A methionine on a loop, with two phenylalanines for company, marked the site chosen on our target, a SnoaL-like protein from Actinomycetospora. Against it we had a helical minibinder of 85 residues. Every structure and outcome here reflected how a prediction model saw the interface, and none came from an experiment.

The target sequence was: MRTPTETMTAYFEGWQRHDAESLRDVLADDVVFDGPMGHVEGVDDNVKSLHGLLSIVTDVTIRQVFADGPDVCTIYDLHTTETDAPMLTVNWAHVVEGRARTIRAIFDPRPLVG

The starting binder was: GVYEKLVKTAARALDPEDLEKFKARARALLARIDARPPNEEELRREFNAFFDDVMKAIEPAHGMQIFLARPRLFREVRAHARARQ

That methionine was the target's Met37. The binder's fourth helix set Met64 and Phe67 against it, with Leu68 on neighbouring hydrophobic residues, while the binder's Arg12 and Arg72 formed salt bridges to target Glu82. Each step edited the best design so far, which I'll call the baseline.

Step 1 was H62F, and predicted binding was stronger. In the loop leading into the fourth helix, the histidine had rested against target Lys48, and the phenylalanine did the same. A less polar ring may have suited the lysine's hydrocarbon stem. Nearby, binder Met64 reached target Phe107, and binder Phe67 reached Pro109. The edit was carried forward.

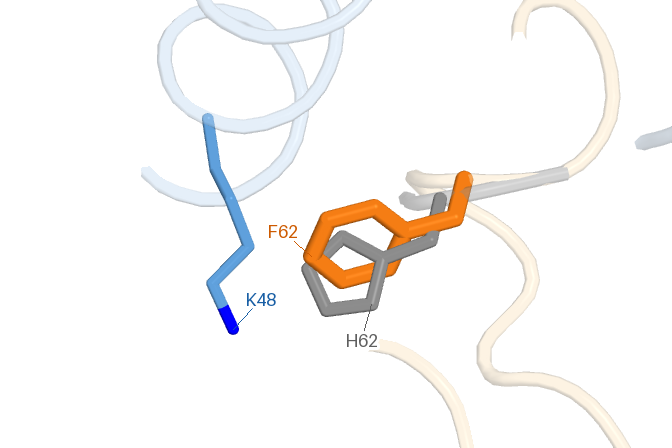
H62F beside target Lys48, with the old side chain in gray, the new one in orange and the target in blue. Here and below, any dashes link polar atoms that lie close in one sampled model; the text goes by what most predictions agree on, which may be fewer bonds.

Step 2, A13L+L68F, gave a better predicted binder. Leu68 had touched target Ile56 and Met87; the phenylalanine kept both and extended to Met37, Leu53, Leu78 and Leu112. On the first helix, Leu13 only grazed target Ile56 and Glu82, where alanine had made no lasting contact. Binder Ala61 also gained a hydrogen bond between its backbone and that of target Ser49. Fuller packing by the ring seemed the likeliest explanation, though neither edit was tested alone. Both entered the baseline.

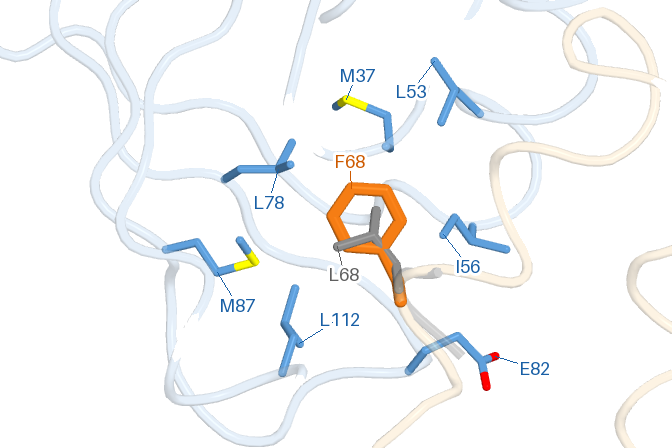
L68F among target Met37, Leu53, Ile56, Leu78, Met87 and Leu112.

With M64Q, in step 3, predicted binding was weaker. Near the start of the fourth helix, Met64 had lain against target Phe33, Met37, Gly38 and Val40, and glutamine kept only Met37. The two side chains are similar in length, but glutamine ends in a polar amide, probably a poor match for this greasy patch. The baseline kept its methionine.

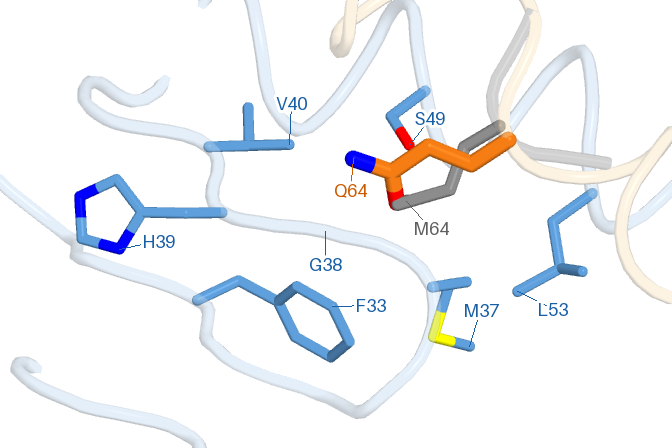
M64Q with target Phe33, Met37, Gly38 and Val40.

Step 4 combined N48D+M64L+Q65Y+F67A, and the result was a far poorer predicted binder. Phe67 had covered target Pro36, Met37, Phe107 and Leu112, whereas alanine reached only Met37. Leu64 lost target Phe33 and Val40, and Tyr65 traded Gly52 and Ile56 for Ser49. On the third helix, Asp48 gave up a faint contact with target Val113. Lost hydrophobic packing was a plausible cause, but the blame could not be divided among the edits, and all were dropped.

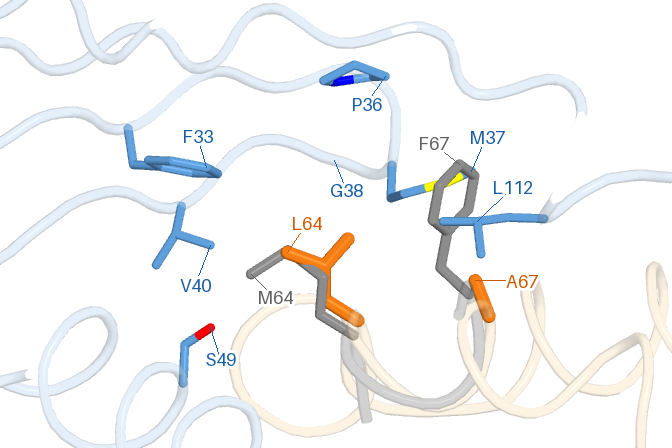
M64L and F67A near target Phe33, Pro36, Met37, Val40 and Leu112.

In step 5, P71W+R72H made predicted binding much weaker. Further along the fourth helix, Pro71 had sat against target Leu112, and Arg72 had paired with Glu82 while hydrogen bonding to the backbone of Thr81. The variant could not be placed reliably, so there were no new contacts to read. Tryptophan's bulk or the loss of arginine's charge might have been responsible. The baseline stood.

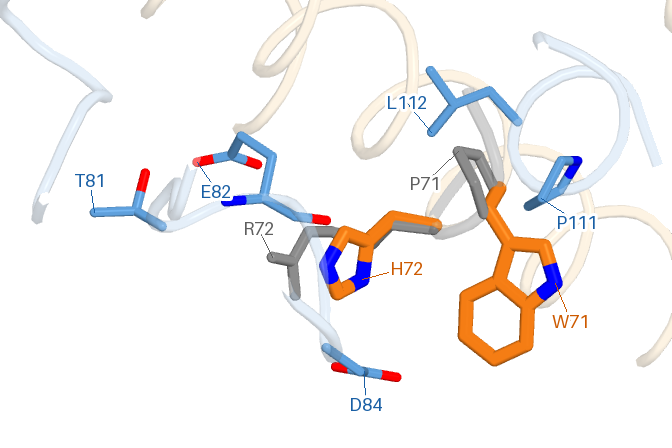
P71W+R72H laid onto the earlier design's pose, near target Thr81, Glu82 and Leu112.

Step 6 tried A69V, which proved a poorer predicted binder. This fourth-helix alanine had just brushed target Glu82, and valine pressed against it more fully. Elsewhere, binder Ala61 exchanged its backbone-to-backbone bond with target Ser49 for a different hydrogen bond to that serine, and binder Met64 lost Gly38. The branched side chain may have nudged the helix out of position, and it was not kept.

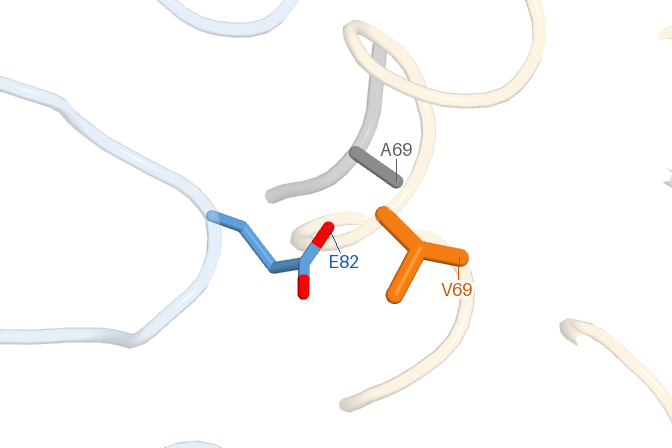
A69V next to target Glu82.

Step 7 brought D52R+M64Q, and predicted binding was far weaker. Position 52, on the binder's third helix, made no stable target contact before or after. Gln64 held target Phe33 and Met37 and hydrogen bonded to Ser49, but lost Gly38 and Val40. The salt bridge from binder Arg12 to Glu82 also disappeared. The new hydrogen bond apparently did not repay these losses, and both edits were discarded.

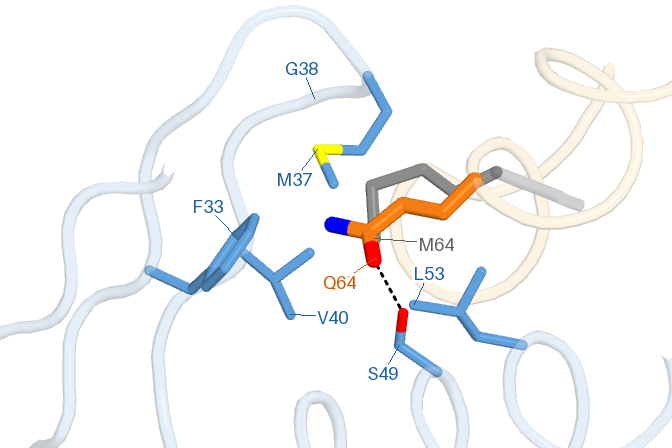
M64Q with target Phe33, Met37, Val40 and Ser49.

R72Y, in step 8, weakened predicted binding. Arginine had engaged both the carboxylate of target Glu82 and the backbone of Thr81, while tyrosine found no lasting partner. Binder Arg70 also slipped off target Leu112. As a lone edit, this suggested that the polar edge of the site rewarded a long, positively charged hydrogen bond donor. Arg72 stayed.

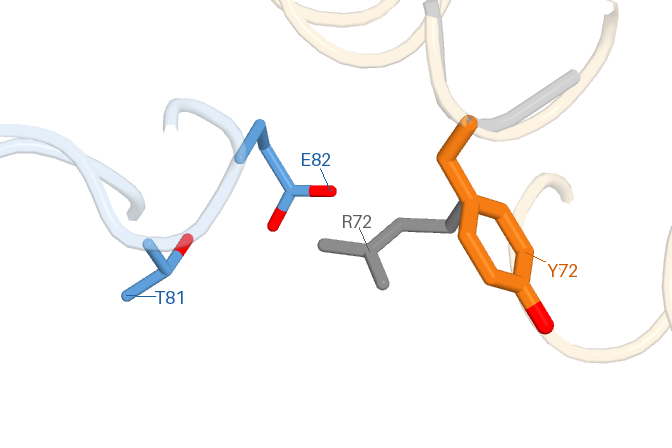
R72Y beside target Thr81 and Glu82.

Step 9, F62H+M64Q, produced a much poorer predicted binder. His62 still leaned on target Lys48, as phenylalanine had. Gln64 bonded to target Ser49 but retained only Met37 of the methionine's partners, and binder Arg12 again lost Glu82. The drop was larger than for M64Q alone, which fitted the idea that phenylalanine at 62 was useful in this background. Neither edit was retained.

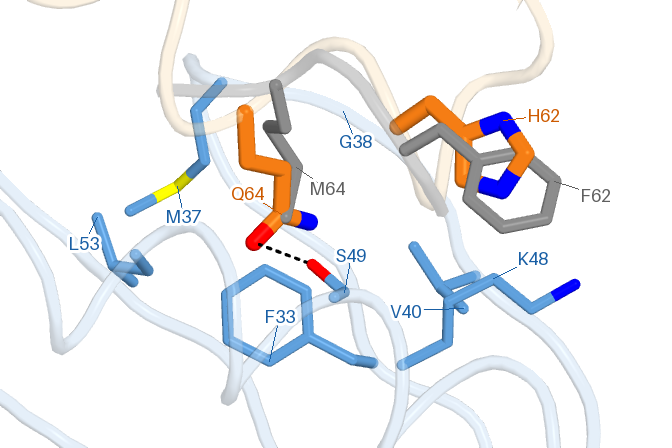
F62H+M64Q with target Phe33, Met37, Lys48 and Ser49.

For E59S+M64Q, step 10, predicted binding was weaker. In the binder's loop, neither Glu59 nor the serine held a steady contact with the target. Gln64 now touched only target Phe33, and binder Ala61 lost both its packing against Asp45 and its backbone bond with Ser49. The outcome resembled that of M64Q alone, so the serine showed no clear effect of its own. The baseline was unchanged.

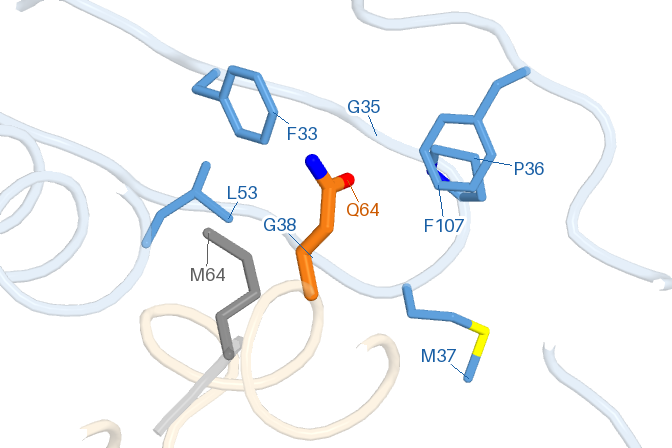
M64Q near target Phe33, Pro36, Met37 and Phe107.

Step 11 was F62I+F68V, and it left predicted binding much weaker. Ile62 preserved the contact with target Lys48. Val68 kept target Ile56 and picked up Thr80 and Glu82, but surrendered Met37, Leu53, Leu78, Met87 and Leu112. Valine was probably too short to fill the space the ring had occupied, although the isoleucine could have contributed too. Both edits were set aside.

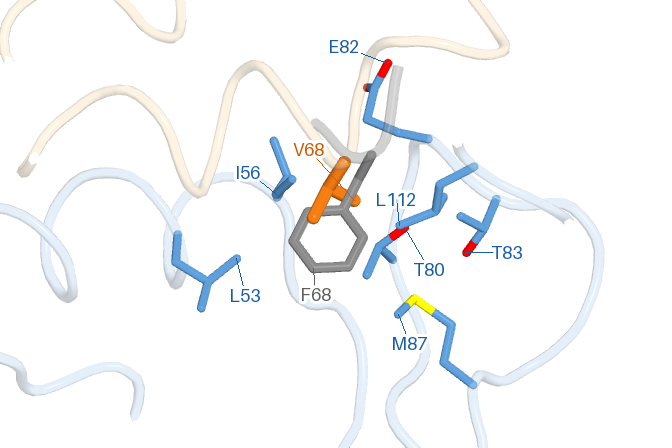
F68V among target Leu53, Ile56, Thr80, Glu82, Met87 and Leu112.

In step 12, M64N+R82K yielded a far poorer predicted binder. The binder's position 82, late in the fourth helix, had no regular target partner with either side chain. Asn64 hydrogen bonded to target Ser49 and touched Leu53, but left Phe33, Met37, Gly38 and Val40 altogether. Once more, an amide's hydrogen bonds seemed a poor exchange for methionine's packing, and the baseline held.

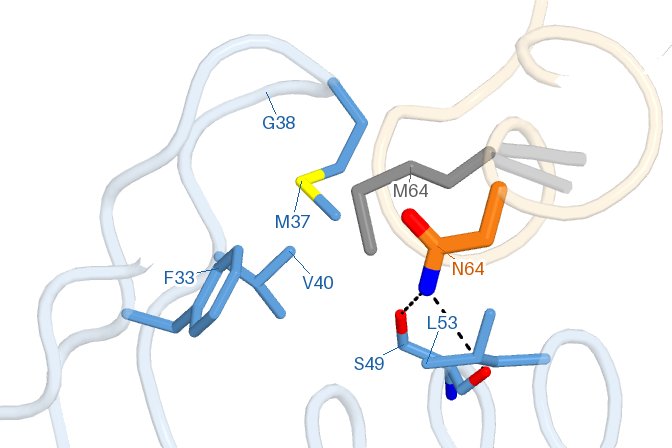
M64N with target Phe33, Met37, Ser49 and Leu53.

Step 13 combined N48R+F62H+F67Y+A81V, and predicted binding was stronger. Tyr67 covered the same target residues as phenylalanine had: Pro36, Met37, Phe107 and Leu112. Arg48 lost the asparagine's glancing contact with target Val113, His62 no longer rested steadily on Lys48, and Val81, like the alanine before it, had no lasting target contact. The contacts did not explain the gain, and no single edit could claim it. All four were carried forward, which returned position 62 to its original histidine.

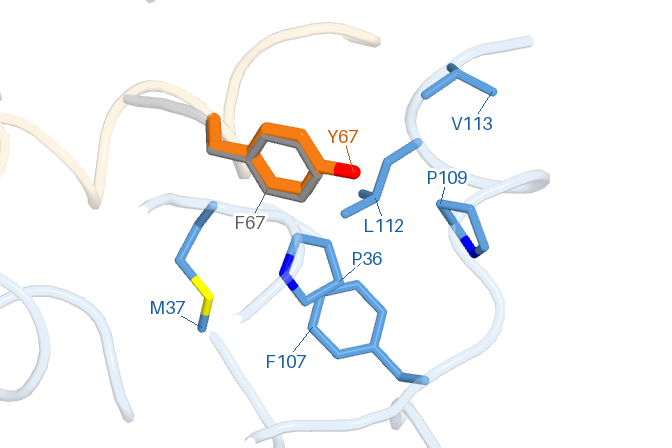
F67Y against target Pro36, Met37, Phe107 and Leu112.

Step 14 applied M64Q to this new baseline, and predicted binding became much weaker. Met64 had been touching target Phe33, Met37, Gly38, Val40 and Leu53. Glutamine kept Met37 and bonded to Ser49, while binder Arg12 lost its salt bridge to Glu82. With no accompanying edit, this supported the inference that the patch preferred a nonpolar side chain. Methionine remained.

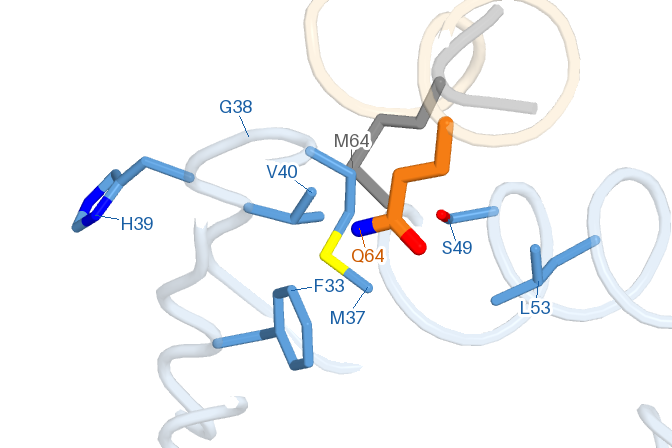
M64Q with target Phe33, Met37, Gly38, Val40, Ser49 and Leu53.

A69V, in step 15, made for a far poorer predicted binder. Alanine and valine both lay against target Glu82, so the added bulk found no new partner. As in step 6, binder Ala61 changed its hydrogen bond to target Ser49 and binder Met64 lost Gly38; this time the Arg12 salt bridge went as well. The repeated pattern suggested that valine disturbed how the helix was seated. The baseline kept alanine.

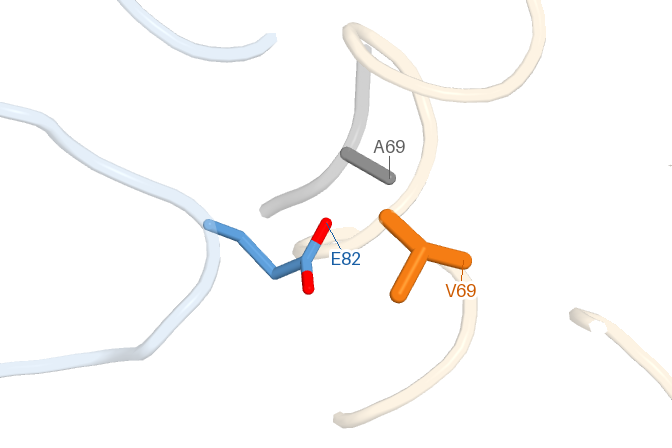
A69V beside target Glu82.

Step 16 was F68M+A69L+R70G+P71F, and predicted binding was far weaker. In the baseline, Phe68 had filled a broad hydrophobic patch, Ala69 had met target Glu82, Arg70 had hydrogen bonded to the backbones of Leu112 and Val113, and Pro71 had touched Leu112. No trustworthy arrangement emerged for the variant. Rewriting the whole stretch may have spoiled both its fit and its helical shape, but the individual effects could not be separated. None of the edits was kept.

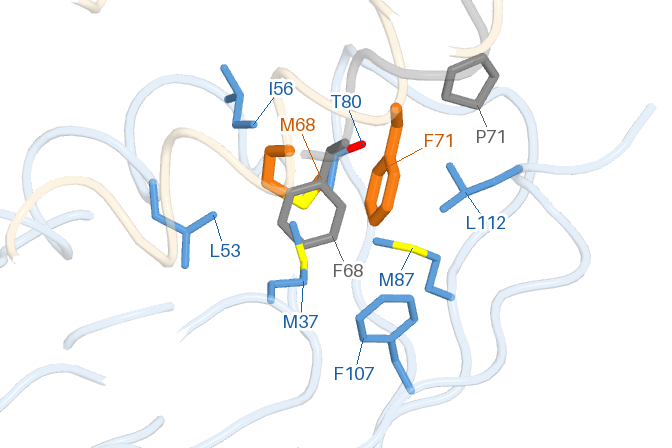
F68M and P71F near target Met37, Ile56, Met87, Phe107 and Leu112.

The best design overall was therefore the one from step 13, which differed from the start by A13L+N48R+F67Y+L68F+A81V. Its predicted binding was far stronger than the starting binder's, and its interface was modelled with confidence.

Its sequence was: GVYEKLVKTAARLLDPEDLEKFKARARALLARIDARPPNEEELRREFRAFFDDVMKAIEPAHGMQIYFARPRLFREVRAHVRARQ

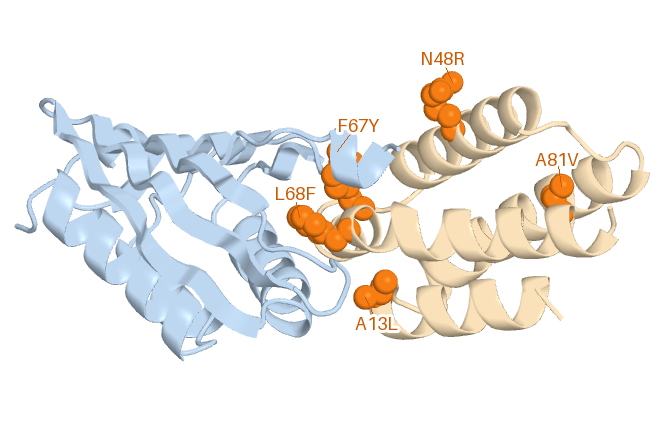
The whole final complex, with the target in pale blue, the binder in pale orange and the side chains that differed from the start as orange spheres.

So what did this target want from a binder? The predictions favored a hydrophobic face on the fourth helix, gathered around target Met37. That meant a flexible, nonpolar methionine at binder position 64, reaching Phe33 and Val40; an aromatic ring at 67, over Pro36, Phe107 and Leu112; and a phenylalanine at 68, against Ile56, Leu78 and Met87. The case for 64 was the firmest, since 67 and 68 were only ever edited alongside other positions.

Around that core, the predictions favored a small alanine at binder position 69 and an arginine at 72 to meet target Thr81 and Glu82. Phenylalanine at 62 helped on its own, but the best design did without it. The things to avoid, by these predictions, were polar amides at 64 even when they made hydrogen bonds, small side chains at 67 and 68, valine at 69, loss of the charge at 72, and combined edits that put a bulky ring in place of Pro71.